The target was a phage tail protein from Enterobacterales.

Target sequence: MAKKDLRSLAIAPRAGFRHKTVVVPEWDGATVILREASSGAWLRWREVAVKGEANPDETVKASIEDQITNNILADVTLFVDVLLDESGLQAFSNEDIPLVAESYGPVHARLLKEALDLSKQDIETAEKK

Starting minibinder sequence: SVTREEKIKMAKRAIELSKKEKDSSRQRFLLILAYFLLALSDDDFSENDYRFAERIVERYESQ

This is the structural model for those sequences.
């Protein structure tokens, strides 16, 4: 009954991205789908990560605590993009970034790394050339 | 503007640093930086983005 049309295929969160299904024991065995980060997510990551480093009007370096906080926020911008529920829909929106950042921990970091590693082949290919 | 070859070389440097890095957070950041160098199209990736990555890589290399 449900026809897959071009519009639906092209805008699905997994469309054109490598992805994989993962079971998360720490989340009561929840099933999630991880995908590669989108270009939009990388632009948001850049805004957080680069802006925090390249403020030319700042004469005082950020404290270690500020650097850690900025890194978490940057990582969360990627995390909300790559995490899909078992139906293939994004579990969080960009509006959820502050909420997710408050709870961000080792499980979230592991999942983000697994998602980013979906692009590892592209880096390995570039590394050999 | 920054060539694709320059971005690839910088990404390779970041990956090599990550293999040596003992701290998991720093290792992850270096890997993310390598992915960042190759993630955006040339139209979206600026020389300023490259210089940001370069500063980080050089900082880690000098340790």
């Amino acid at each position: 009954m449900a026809k897959k049309d071009l519009r639906s295929l092209a805008i699905a969160p997994r469309a054109g991205f490598r992805h994989k299904t993962v079971v998360v024991p720490e989340w009561d065995g929840a099933t999630v789908i991880l995908r590669e980060a989108s270009s939009g997510a990388w632009l948001r990551w850049r805004e957080v990560a680069v802006k925090g480093e390249a403020n030319p009007d700042e004469t005082v370096k950020a404290s270690i605590e500020d650097q850690i906080t900025n890194n978490i926020l940057a990582d969360v911008t990627l995390f909300v993009d790559v995490l899909l529920d078992e139906s293939g829909l994004q579990a969080f929106s960009n509006e959820d970034i502050p909420l997710v950042a408050e709870s961000y921990g080792p499980v979230h970091a592991r999942l983000l790394k697994e998602a980013l590693d979906l692009s590892k082949q592209d880096i390995e290919t570039a590394e050999k050339k | 503007s920054v060539t694709r070859e320059e971005k690839i070389k910088m990404a390779k440097r970041a990956i090599e640093l990550s293999k040596k890095e003992k701290d998991s957070s720093r290792q992850r950041f270096l890997l993310i930086l390598a992915y960042f160098l190759l993630a955006l199209s040339d139209d979206d990736f600026s020389e300023n983005d490259y210089r940001f990555a370069e500063r980080i890589v050089e900082r880690y290399e000098s340790q």

All structures and binding effects described here come from computed predictions, and none was measured.

The first round put alanine in place of the binder's Leu40, a loop residue that packed against the target's Ser39, Trp42 and Leu43. With this mutation, affinity was predicted to fall sharply, and the starting sequence remained the working design. Alanine made no steady contact, probably because a methyl group could not reach this largely hydrophobic patch.

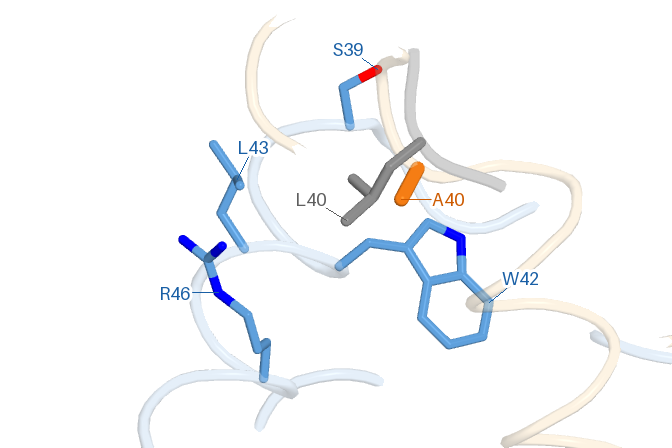
Alanine in place of Leu40 near the target's Ser39, Trp42 and Leu43, with the old side chain gray, the new one orange and target residues blue. In every panel, a dashed line is a polar contact in that particular model; the text counts only contacts that most of the models share.

Next came valine in place of the same Leu40. Set against the working design, this variant was a weaker predicted binder and was dropped. Valine only grazed the target's Trp42 and Leu43. It is hydrophobic like leucine but one carbon shorter, so reach seemed to matter.

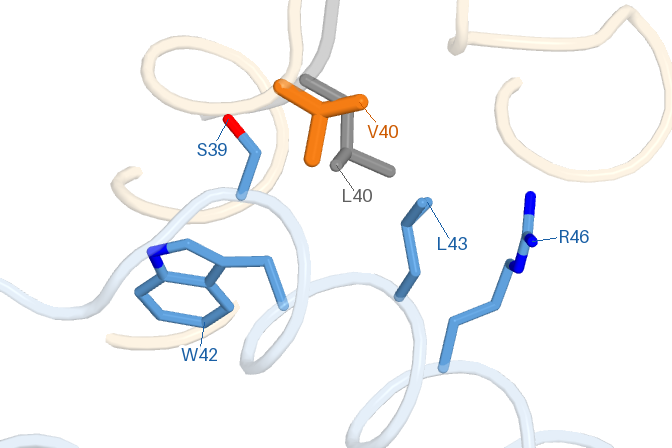
Valine in place of Leu40, near the target's Ser39, Trp42 and Leu43.

Round three examined leucine in place of the binder's Ile15, which lay against the target's Ile123 from helix 1, and arginine in place of Asn48, which had no steady contact from helix 3. Predicted binding was enhanced, and both mutations entered the working design. Leu15 kept the Ile123 contact, while Arg48 found no steady partner. Elsewhere, the binder's Leu31 gained the target's Lys113, and Tyr35 gained Ser119 and Lys120. That extra packing may have helped, but neither mutation could be credited alone.

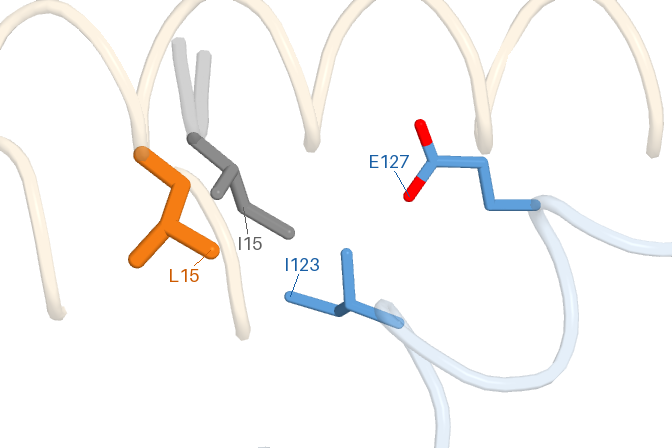
Leucine in place of Ile15, near the target's Ile123 and Glu127.

Alanine was then tried in place of the binder's unpartnered Arg48. Once it was introduced, the modelled interaction stayed about the same, and arginine was retained. Alanine also lacked a partner, and the binder's Arg28 lost its salt bridge to the target's Asp75. Position 48 apparently did not need a long, charged side chain.

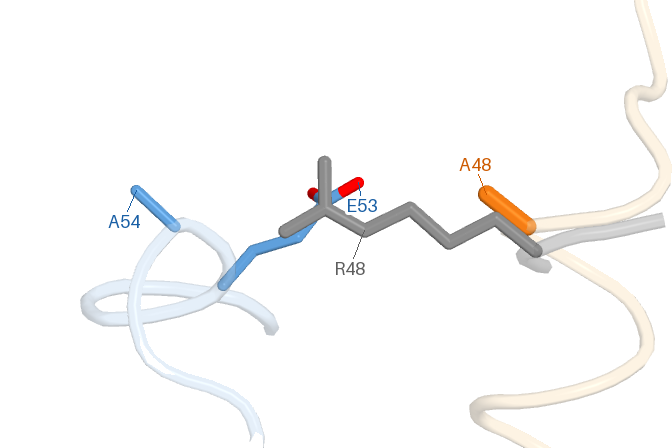
Alanine in place of Arg48, with the target's Glu53 and Ala54.

Round five combined tyrosine in place of the binder's Leu40, on its Ser39, Trp42 and Leu43 patch, with methionine in place of Arg55, which brushed the target's Glu53. The variant was predicted to engage the target far less strongly than the working design and was discarded. Tyr40 packed on Trp42 and Leu43 and hydrogen-bonded to their backbone, but lost Ser39. Met55 had no steady contact, and the binder's Asp44 lost its backbone hydrogen bond to the target's Arg46. The ring may have crowded the loop, although the methionine could also have contributed.

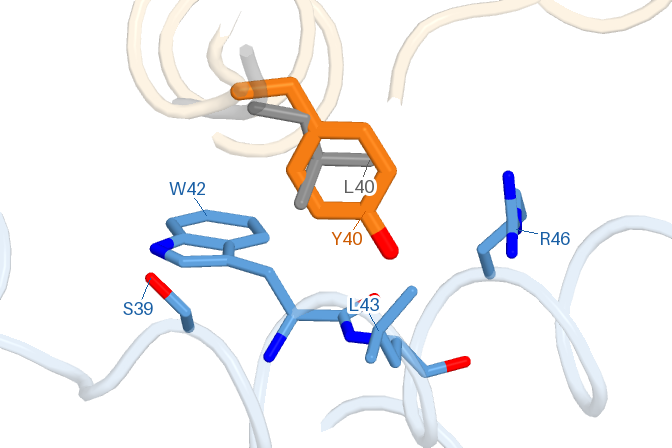
Tyrosine in place of Leu40, near the target's Ser39, Trp42, Leu43 and Arg46.

Round six put isoleucine in place of the binder's Leu31, which rested on the target's Lys113 from helix 2. In predicted binding the advantage went to the variant, which became the working design. Ile31 touched the same lysine, and the binder's Arg28 lost its packing on the target's Ala109, so the contacts did not explain the gain.

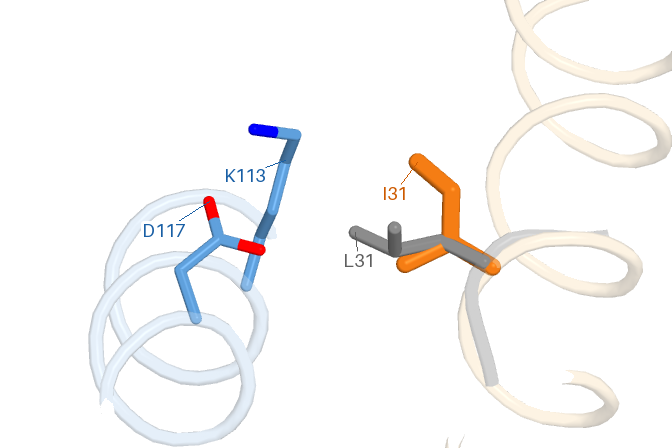
Isoleucine in place of Leu31, near the target's Lys113 and Asp117.

Tryptophan followed in place of the binder's Ala39, a loop residue lying against the target's Trp42. Affinity was expected to drop steeply, so alanine stayed. Trp39 touched Trp42 and reached the target's Ser119, but the binder's neighboring Leu40 lost the target's Ser39. The large ring probably disturbed a closely fitted loop.

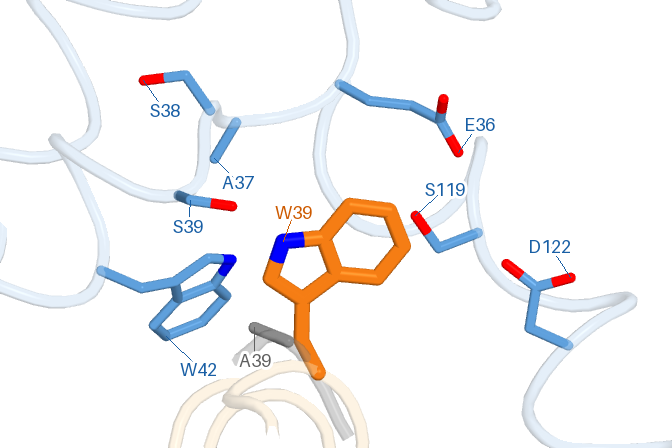
Tryptophan in place of Ala39, with the target's Ser39, Trp42 and Ser119.

Round eight paired isoleucine in place of the binder's Leu15, which contacted the target's Ile123, with lysine in place of Arg59, which skimmed Lys61 and Glu65. Compared with the working design, this was a roughly equivalent predicted binder and was not adopted. Ile15 made no steady contact, while Lys59 packed on the target's Ile64. These conservative mutations may each have mattered little, or may have offset one another.

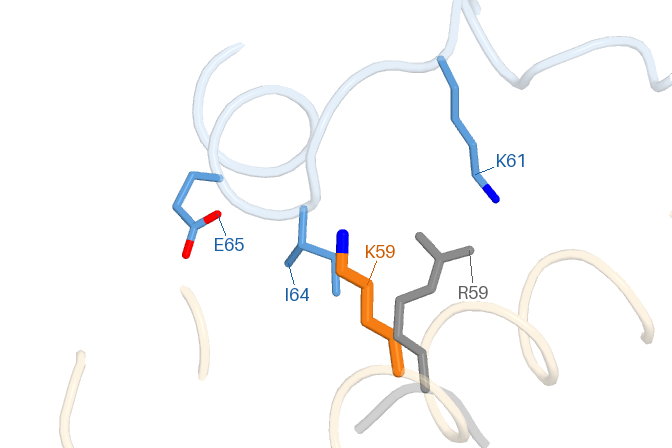
Lysine in place of Arg59, near the target's Lys61, Ile64 and Glu65.

Round nine examined histidine in place of the binder's Tyr35 and serine in place of Ala39. Both old residues touched the target's Trp42, and the tyrosine, on helix 2, also packed on Leu116, Ser119, Lys120 and Ile123 and hydrogen-bonded to Asp117. Computed binding was diminished, and the pair was dropped. The binder shifted on the target, with His35 keeping only Trp42, Leu116 and Ile123, and Ser39 keeping Trp42. More polar groups may have suited this hydrophobic surface poorly, but the two effects could not be separated.

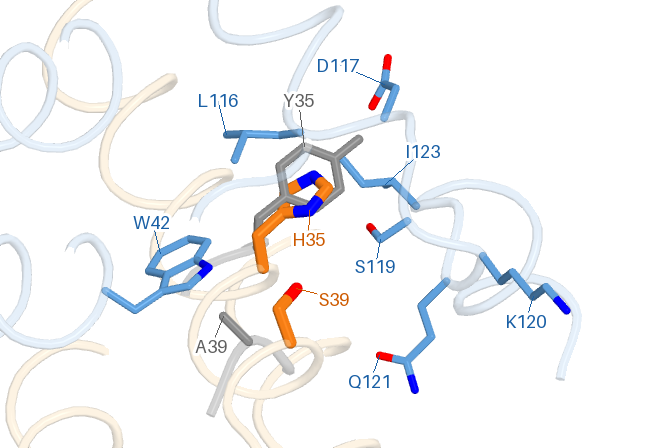
Histidine in place of Tyr35 and serine in place of Ala39, near the target's Trp42, Leu116, Asp117 and Ile123.

Then came valine in place of the binder's Ile8, which met the target's Ala126 from helix 1. After this mutation the predicted interaction was essentially preserved, and isoleucine stayed. Valine still reached Ala126, suggesting that the extra carbon added little.

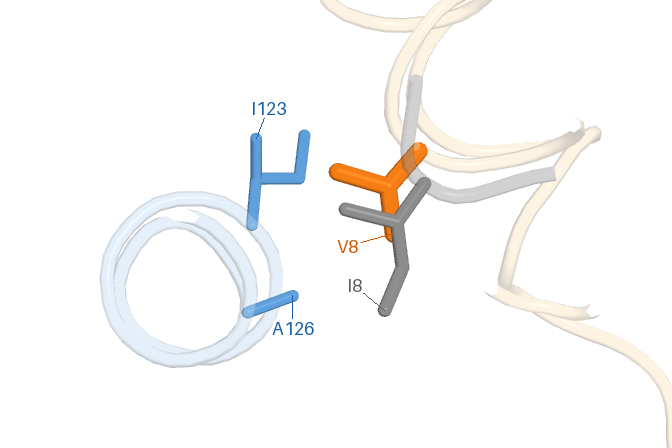
Valine in place of Ile8, near the target's Ile123 and Ala126.

Round eleven put isoleucine in place of the binder's Arg28, the helix 2 residue salt-bridged to the target's Asp75. The variant engaged the target less strongly in the model and was set aside. Ile28 packed on the target's Ala109 and Lys113, while the binder's Phe29 lost the target's Trp45 and Leu40 lost Ser39. Since the salt bridge had vanished in round four without a clear penalty, the disturbed packing may have mattered as well as the missing charge.

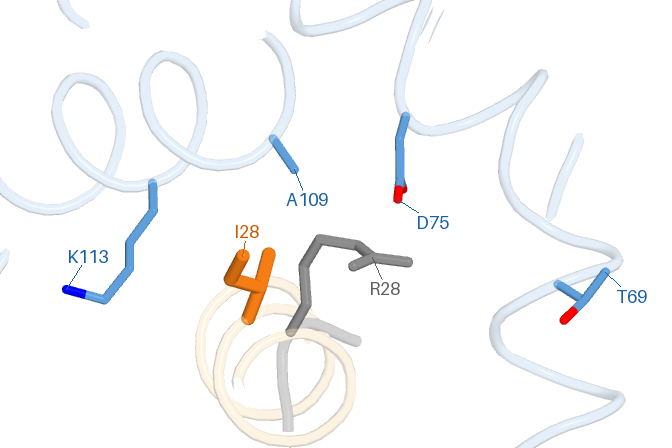
Isoleucine in place of Arg28, near the target's Asp75, Ala109 and Lys113.

Valine was next placed in place of the binder's Tyr35, whose contacts ran from the target's Trp42 to Ile123 and included the Asp117 hydrogen bond. The binding prediction favored the variant, which became the working design. Val35 touched only Trp42 and Ser119, but the binder's Leu15 and Ile31 both gained the target's Lys120, and Phe52 gained Ile68. A compact nonpolar group may have let the helices settle closer than a ring allowed, and the hydrogen bond appeared dispensable.

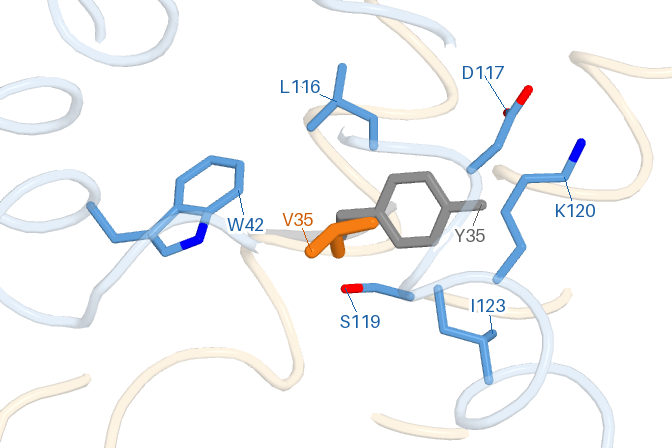
Valine in place of Tyr35, with the target's Trp42, Asp117, Ser119 and Lys120.

Round thirteen combined glutamate in place of the binder's Lys12 with glutamine in place of Phe52. The lysine packed on the target's Ile123 and hydrogen-bonded to the Ala126 backbone, while the phenylalanine, on helix 3, covered Ala49, Val50, Glu53 and Ile68. Affinity was predicted to decrease greatly, and neither mutation was kept. The binder moved, leaving Glu12 beside the target's like-charged Glu127 and Gln52 against only Val50 and Ala54. Charge repulsion and lost aromatic packing were both plausible causes.

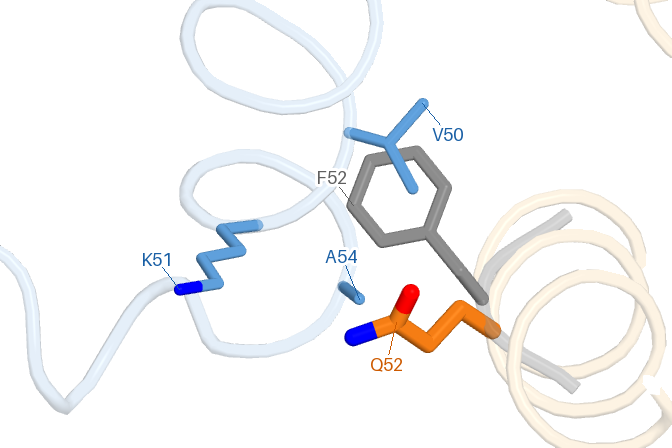
Glutamine in place of Phe52 near the target's Val50, Lys51 and Ala54, with the old binder laid onto the new pose.

Isoleucine in place of the binder's Leu15 was then tried alone, with the leucine now touching the target's Lys120, Ile123 and Glu124. The variant was about equal to the working design as a predicted binder, so leucine remained. Ile15 kept Lys120 and Glu124 but lost Ile123. Either isomer seemed adequate here.

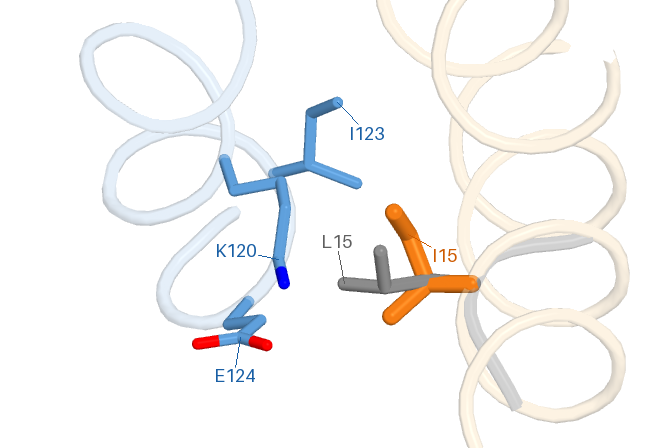
Isoleucine in place of Leu15, near the target's Lys120, Ile123 and Glu124.

Round fifteen examined tryptophan in place of the binder's Leu40, still seated on the target's Ser39, Trp42 and Leu43. Modelled binding was greatly diminished, and leucine stayed. Trp40 exchanged Ser39 for the target's Arg46, on which the binder's Asp49 stopped packing. With smaller and larger residues both faring worse, this site appeared to select for leucine's size and shape.

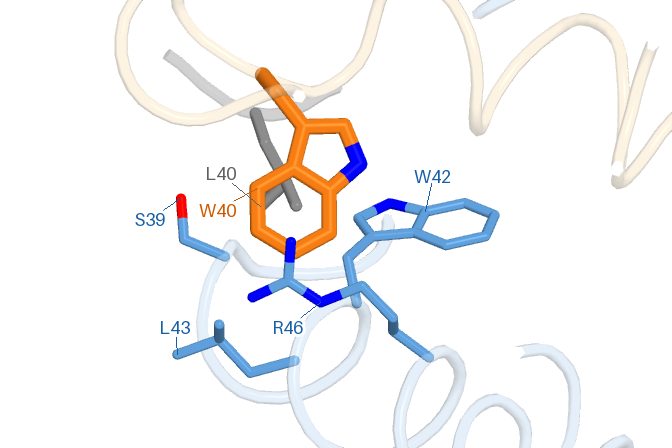
Tryptophan in place of Leu40, near the target's Ser39, Trp42, Leu43 and Arg46.

Round sixteen put arginine in place of both the binder's Ile8, which touched the target's Ala126, and Ala34, which grazed Ile123. Once both were present, the predicted interaction was severely undermined, and they were discarded. Arg8 packed on the target's Glu127 and Lys129, and Arg34 formed a salt bridge with Glu127. However, the binder shifted, its Lys12 lost the Ala126 hydrogen bond, and Leu15 lost Lys120 and Ile123. The new salt bridge apparently could not repay those losses.

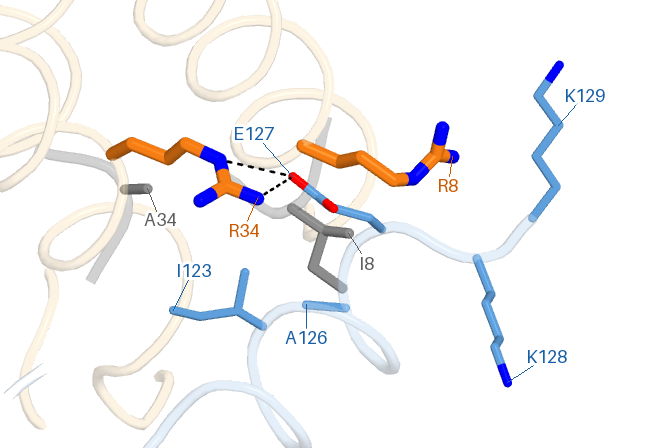
Arginine in place of Ile8 and Ala34, near the target's Ile123, Ala126, Glu127 and Lys129.

Round seventeen put lysine in place of the binder's Glu5, which lay against the target's Lys128 from helix 1. The variant was computed to engage the target about as strongly as the working design and was not adopted. Lys5 had no steady contact, and the binder's Lys12 lost its Ala126 hydrogen bond, suggesting that these contacts with the target's terminal loop counted for little.

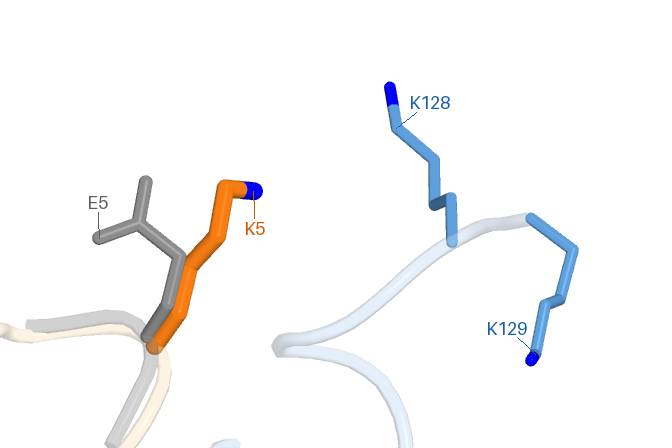
Lysine in place of Glu5, near the target's Lys128 and Lys129.

The best design overall came from round twelve and carried Leu15, Ile31, Val35 and Arg48. Its modelled interface was confident, and it was predicted to bind far better than the starting design.

Final sequence: SVTREEKIKMAKRALELSKKEKDSSRQRFLIILAVFLLALSDDDFSERDYRFAERIVERYESQ

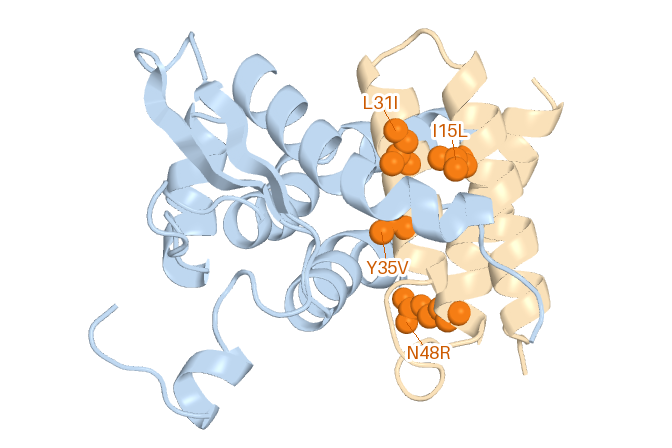
The final complex, with the target pale blue, the binder pale orange and side chains that differ from the start as orange spheres.

The predictions favored a closely fitted hydrophobic surface around the target's Trp42. On the binder, that meant leucine at 40, a small residue at 39, valine rather than tyrosine at 35, and isoleucine rather than leucine at 31. The binder's Ile32 and Phe36 also packed on Trp42 and Trp45, and Asp49 paired with Arg46, although these were never varied. Arginine was preferred to isoleucine at 28, facing the target's Asp75. Lys12 and Phe52 seemed worth keeping, though they were only replaced together. Binder positions 5, 8, 15 and 48 each tolerated the single substitution tried there.

The predictions argued against shortening Leu40, putting large rings at 39 or 40, placing arginines at 8 and 34 together, and trading established packing for a new polar contact.